Refining a minibinder against a DUF1488 domain-containing protein

A phenylalanine near the start of the target chain offers its aromatic ring from a beta strand, on a surface bordered by polar and charged residues. The target is a DUF1488 domain-containing protein from Pseudomonadota, and the binder is a 65-residue minibinder. All structures and outcomes here come from computation rather than measurement.

Target sequence: MQFNESHEGDYRIYVGAVESTRGDGYIAAMVVKRMQGGAIDAGVAFRDDSLACGYRWPSADEALQYAMNRARELIRKRSPALTC

Starting binder: SNYLTLTFRGKIIPLPRSKDLLKFFVETIERVYAKEAEENGLSEEDKREIRSVIEEVKEEIKRMQ

Co-folded model of the target and the binder:
């Protein structure tokens, strides 16, 4: 399993690639948090523990890349999926 | 040294240095493997290893005070 973090605008992005216990690849997970004042967590704006309807990626890097790209897309488009 | 690692399912997993990323790690593992258990079932060995990893990361978070 592998994890990463980044930021975009007023948001902190957390992504994870978790090995399926079935050995059929990696599960991609993501959390986007709104950062008040740059350092204060104002809340979870978005969470998905199994991105792309439960798809399994063949590698951790692919799962993390998908999760990160999805998070940035949500933020850049100001998606209504972001609750704050 | 300055690195922290776990062993899970025979693999070495490097732990991030960020307290917030470690909290995300715990929350994500708990949620993802709860769904795996519901949909596919988990062996007793998998359940034990998952719980052990979660506890170890929670202890590291406490040390980061």
């Amino acid at each position: 399993m592998q994890f990463n973090e980044s930021h975009e605008g007023d948001y902190r992005i957390y992504v994870g690639a978790v090995e399926s216990t079935r050995g059929d690849g990696y599960i991609a997970a993501m959390v986007v948090k709104r950062m008040q004042g740059g350092a204060i967590d104002a809340g979870v704006a978005f969470r998905d523990d199994s991105l792309a309807c439960g798809y399994r990626w063949p590698s951790a890097d692919e799962a993390l890349q998908y999760a990160m790209n999805r998070a940035r897309e949500l933020i850049r488009k100001r998606s209504p999926a972001l609750t704050c | 040294s300055n690195y922290l690692t776990l062993t899970f399912r025979g693999k070495i997993i490097p732990l991030p240095r960020s307290k917030d990323l470690l909290k995300f790690f715990v929350e994500t593992i708990e949620r993802v493997y709860a769904k795996e258990a519901e949909e596919n079932g988990l062996s007793e060995e998998d359940k034990r290893e998952i719980r052990s990893v979660i506890e170890e990361v929670k202890e590291e978070i406490k040390r980061m005070q």

The binder's first helix lies across the target's strands, running past Phe3 toward a loop containing Thr21. Each mutant is made from and compared with the baseline, the best design so far.

Q: What does F25W/R31D, in the first helix, do to the starting design?

A: Predicted affinity holds steady, and the baseline stays. Binder Trp25 rests against target Met1 and Phe3, as phenylalanine did. Binder Arg31 formed a salt bridge with target Asp49 while sitting near positive Arg47; Asp31 instead brings like charge to Asp49. Binder Ser18 and Leu21 also lose contact with target Glu5. The mutations' separate effects are unresolved.

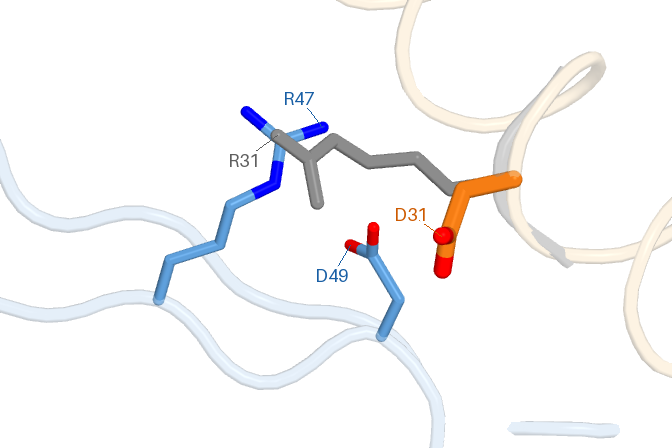
R31D beside target Arg47 and Asp49, with the old side chain gray, the new one orange and target residues blue. Each close-up shows one of several predicted models, with close polar atoms joined by dashes; the text goes by what most predictions agree on, which may be fewer bonds.

Q: How does E36Q, late in the first helix, compare?

A: It ranks about level and is not kept. Binder Gln36 gives up glutamate's salt bridge to target Arg56, but still touches Ile27, hydrogen bonds to Thr21 and adds a bond to Ser20. A neutral amide of similar shape apparently suffices.

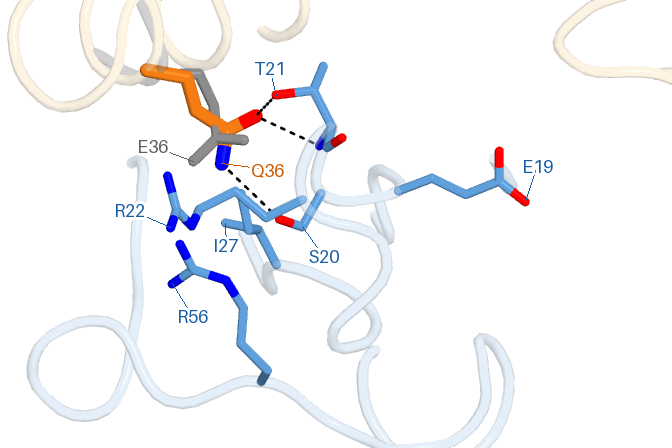
E36Q with target Ser20, Thr21, Ile27 and Arg56.

Q: What follows from V32H, in the same helix?

A: A predicted loss, so valine stays. Binder Val32 nestles against target Val18, Ile27 and Asp49, whereas histidine misses Asp49. Binder Glu36 also loses target Ile27 and the Thr21 backbone, and binder Asn40 leaves target Arg22. The larger, more polar ring may shift this end of the helix.

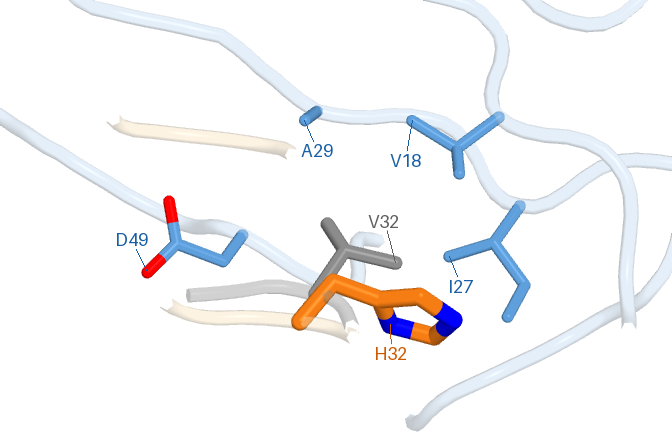
V32H among target Val18, Ile27, Ala29 and Asp49.

Q: Where does L21H, early in the first helix, rank?

A: It ranks higher and becomes the baseline. Binder His21 retains leucine's contacts with target Phe3, Asn4 and Glu5, reaches Tyr14, and hydrogen bonds to Glu5, which binder Ser18 stops doing. A ring that can both pack and hydrogen bond plausibly suits this partly polar patch. Elsewhere, binder Leu15, Asp20 and Ile29 gain contacts with target Phe3, Lys33 and Val18, respectively.

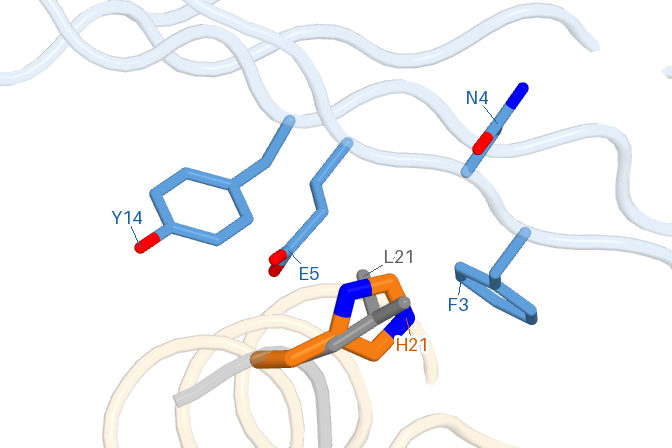
L21H with target Phe3, Asn4, Glu5 and Tyr14.

Q: E36F/E59A alters both helices. What is the result?

A: Predicted affinity falls sharply, and neither mutation is kept. Binder Phe36 touches target Thr21 and Ile27 but cannot reproduce glutamate's hydrogen bonds to Ser20 and Thr21 or its salt bridge to Arg56. Binder position 59 has no lasting target contact before or after. Lost polar bonding is the likelier cause, though an effect of E59A cannot be excluded.

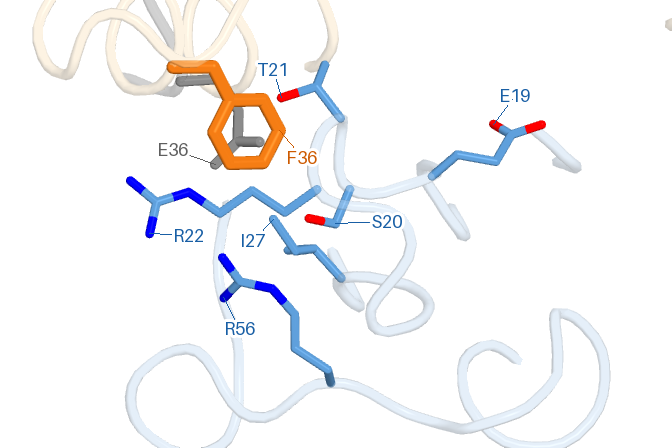
E36F near target Ser20, Thr21, Ile27 and Arg56.

Q: How does P16R, in the binder's second strand, fare?

A: It is computed to be favorable and joins L21H in the baseline. Proline made no consistent target contact, while binder Arg16 lies against target Glu5. A long, positive side chain probably suits that acidic neighbor, although removing proline could also help the strand.

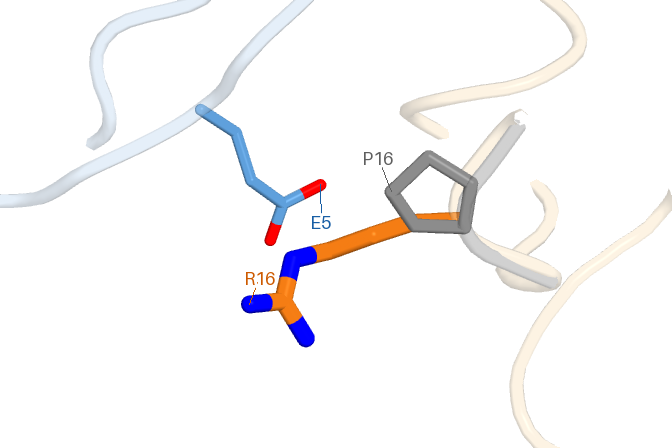
P16R beside target Glu5.

Q: What does E36Q do with binder His21 and Arg16 in place?

A: Again the ranking hardly moves, and glutamate stays. Glutamine preserves the hydrogen bonds to target Ser20 and Thr21 without the Arg56 salt bridge, suggesting that charge is dispensable here. Binder Val32 slips off target Ile27, and a salt bridge in the baseline between binder Lys11 and target Glu19 disappears.

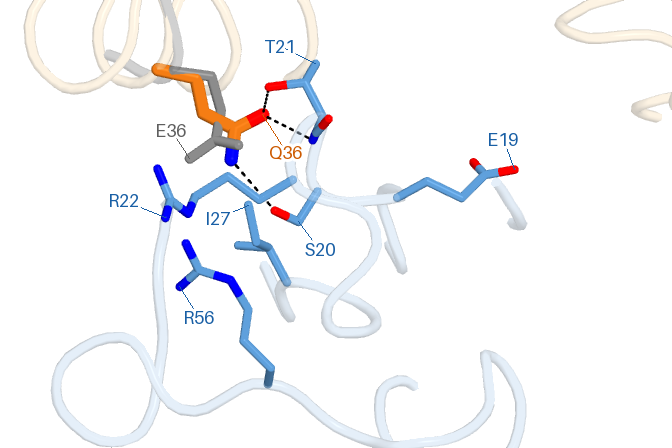
E36Q with the target's Glu19 to Arg22 segment, Ile27 and Arg56.

Q: I29V/Y33N shrinks two side chains of the first helix. What happens?

A: The pair is computed to be neutral and is set aside. Binder Val29 keeps target Phe3 but loses isoleucine's reach to Met1 and Val18. Binder Asn33 only grazes target Val18 and Thr21 and lacks tyrosine's hydrogen bond to the Glu19 backbone. The contacts do not explain why this thinner interface is tolerated.

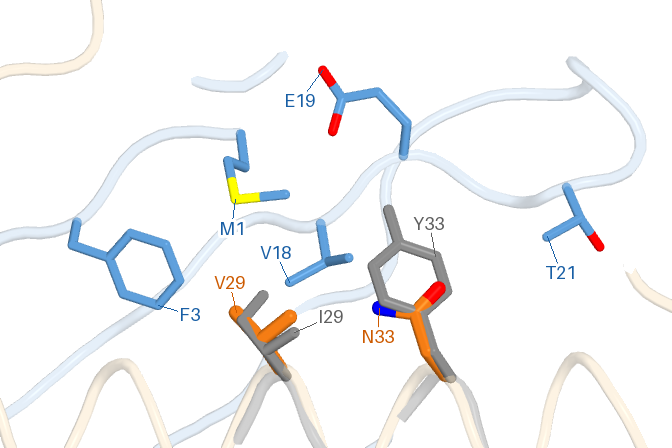
I29V/Y33N with target Met1, Phe3, Val18, Glu19 and Thr21.

Q: What comes of E27K, a charge reversal in the first helix?

A: There is no clear predicted change, so the baseline stands. Binder Glu27 formed a salt bridge with target Arg47, and lysine simply lies alongside that arginine. The bridge seems to contribute little, as is common where water competes for charged groups.

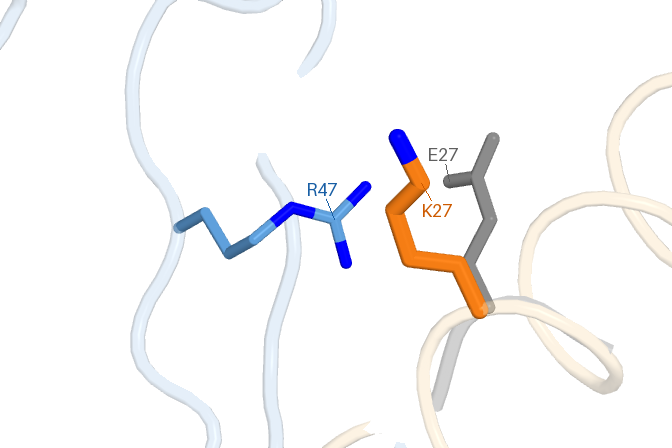
E27K next to target Arg47.

Q: How does F25L, in the first helix, affect the ranking?

A: This mutant ranks lower and is dropped. Binder Phe25 touched target Met1 and Phe3, but leucine reaches only Phe3. Binder Leu15 also loses target Phe3, and binder Asp20 leaves target Tyr14, while binder Phe8 and Lys11 find new partners. Looser packing around the start of the target chain may be responsible, though this need not mean that a ring is required.

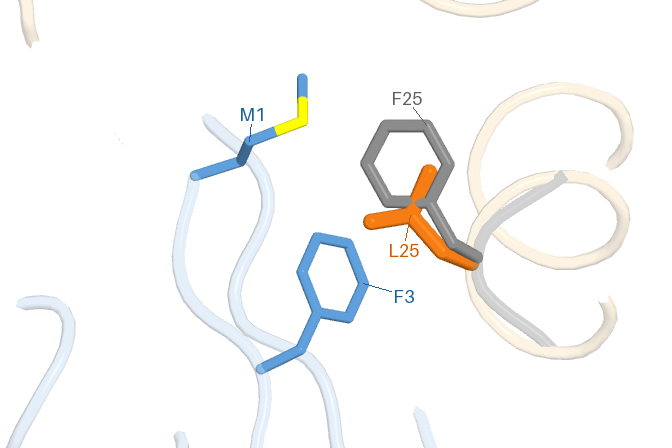
F25L with target Met1 and Phe3.

Q: Y33W exchanges one aromatic residue for another in the first helix. With what effect?

A: It is computed to be unfavorable, and tyrosine remains. Binder Trp33 still meets target Val18 and Thr21 but loses the hydrogen bond to the Glu19 backbone, and binder Val32 parts from target Ile27. Since I29V/Y33N lost that hydrogen bond without penalty, tryptophan's bulk is the more plausible problem.

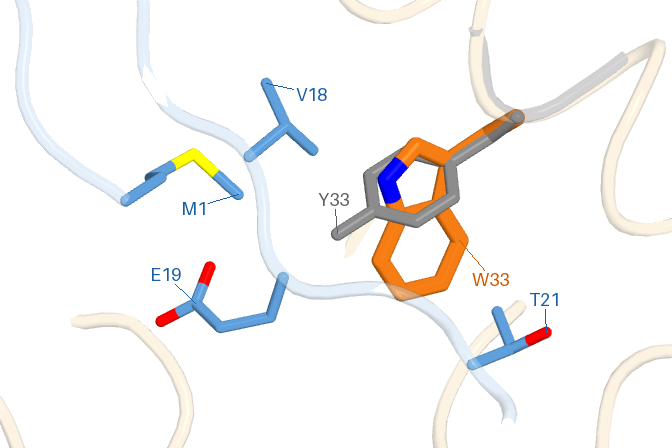
Y33W among target Met1, Val18, Glu19 and Thr21.

Q: F24R/Y33R puts two arginines in the first helix. How does it compare?

A: The predicted loss is large, and both are discarded. Binder Phe24 covered target Phe3, Tyr14, Val15, Gly16 and Val31, while binder Tyr33 lay against target Val18 and Thr21. The mutant cannot be placed reliably, so its contacts are unknown. Burying charge on a largely nonpolar surface would probably be costly, but neither mutation can be blamed alone.

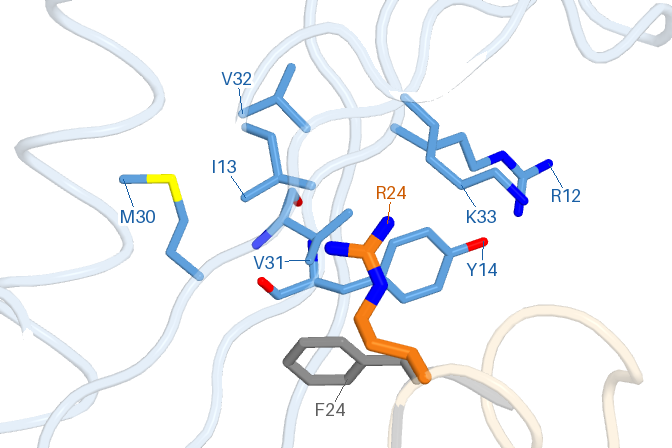
F24R, overlaid on the earlier design's pose, near target Arg12, Tyr14, Val31 and Lys33.

Q: What is the effect of R31L, midway along the first helix?

A: Predicted affinity is about the same, and arginine is retained. Binder Leu31 touches target Leu51 instead of Arg47 and Asp49. Binder Phe24 and Thr28 gain contact with target Ala29, while binder Ile29 loses target Phe3. New packing and relief from Arg47's like charge may offset the missing Asp49 salt bridge.

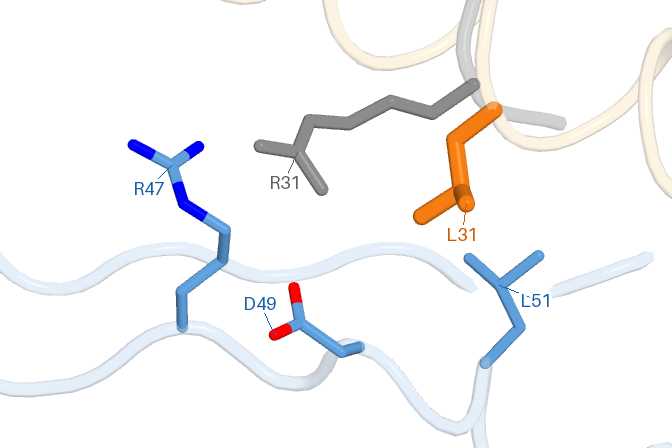
R31L with target Arg47, Asp49 and Leu51.

Q: What does F8V do in the binder's first strand?

A: Predicted affinity falls, leaving the baseline in place. Binder Phe8 presses against target Met1, which the shorter valine scarcely reaches. The ring's reach appears useful, and a new contact between binder Phe24 and target Met30 does not seem to compensate.

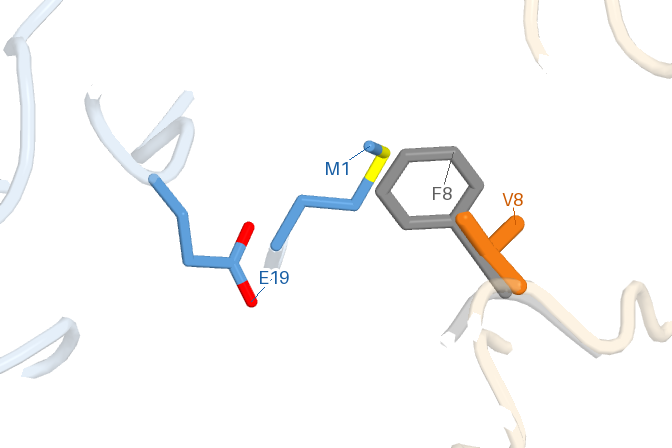
F8V beside target Met1 and Glu19.

Q: Where does F25I/K35R, both in the first helix, rank?

A: It ranks higher, and both mutations enter the baseline. Binder Ile25 keeps target Phe3 and gives up Met1. Binder Arg35 brushes target Asp49 and Ser50, where lysine had no persistent contact. Binder Phe8 gains target Glu19 as binder Lys11 loses it, and binder Arg16 and Asp20 lose packing against target Glu5 and Tyr14, respectively. These contacts do not readily explain the predicted gain, since F25L looked similar. Isoleucine's shape, arginine's approach to Asp49, or both could matter.

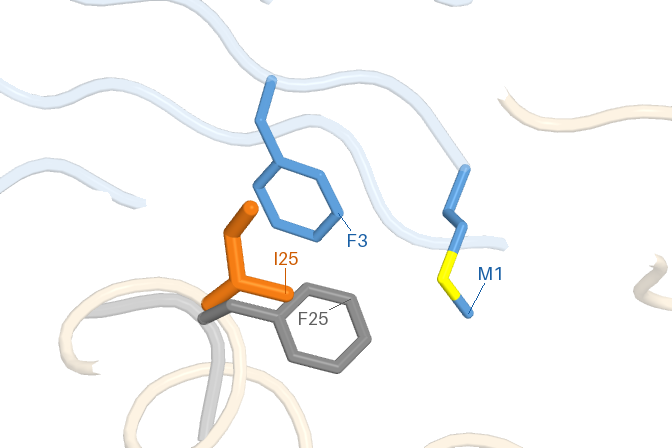
F25I with target Met1 and Phe3.

Q: How does N40Y, at the tip of the first helix, fare?

A: It ranks alongside the baseline and is not adopted. Binder Tyr40 leans on target Arg22 just as asparagine did, and binder Arg35 gains a hydrogen bond to target Ser50. Extra bulk seems to matter little at this edge.

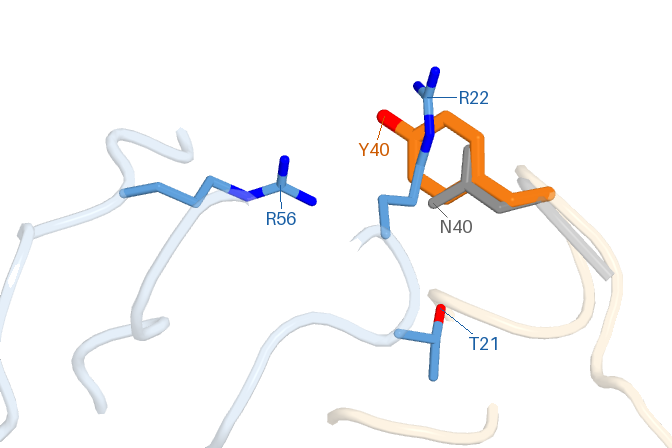
N40Y near target Thr21, Arg22 and Arg56.

The best design overall carries P16R/L21H/F25I/K35R. It ranks far higher than the start, and its interface is predicted with confidence, including a salt bridge between binder Arg16 and target Glu5.

Final binder: SNYLTLTFRGKIIPLRRSKDHLKFIVETIERVYAREAEENGLSEEDKREIRSVIEEVKEEIKRMQ

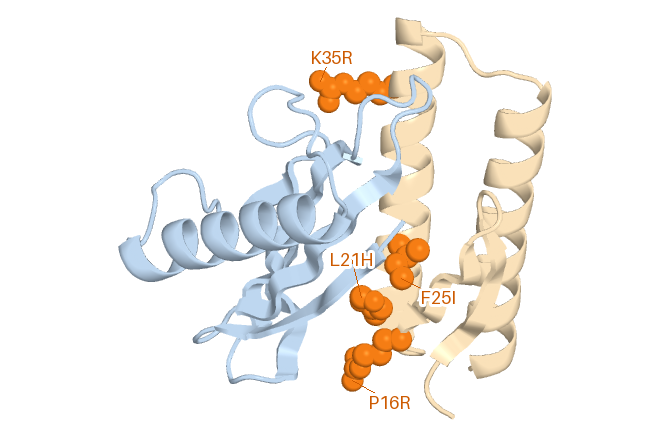
The whole final complex, with the target pale blue, the binder pale orange and side chains that differ from the start as orange spheres.

The predictions favor a nonpolar cover over target Met1, Phe3 and the neighboring strands, supplied mainly by binder Phe8, Ile13, Leu15, Phe24, Ile25 and Ile29. They prefer phenylalanine to valine at binder position 8, and compact valine to histidine at 32. At 25, leucine is disfavored, while isoleucine is supported only together with Arg35.

Around this core, the predictions favor polar partners: binder His21 and Arg16 for target Glu5, and glutamate or glutamine at binder position 36 for the target's Thr21 loop. Binder positions 27, 31 and 40 tolerate the substitutions tried. The predictions argue against tryptophan at 33, and most strongly against F24R/Y33R and E36F/E59A, pairs that include charge in place of aromatic packing or a nonpolar ring in place of hydrogen bonds.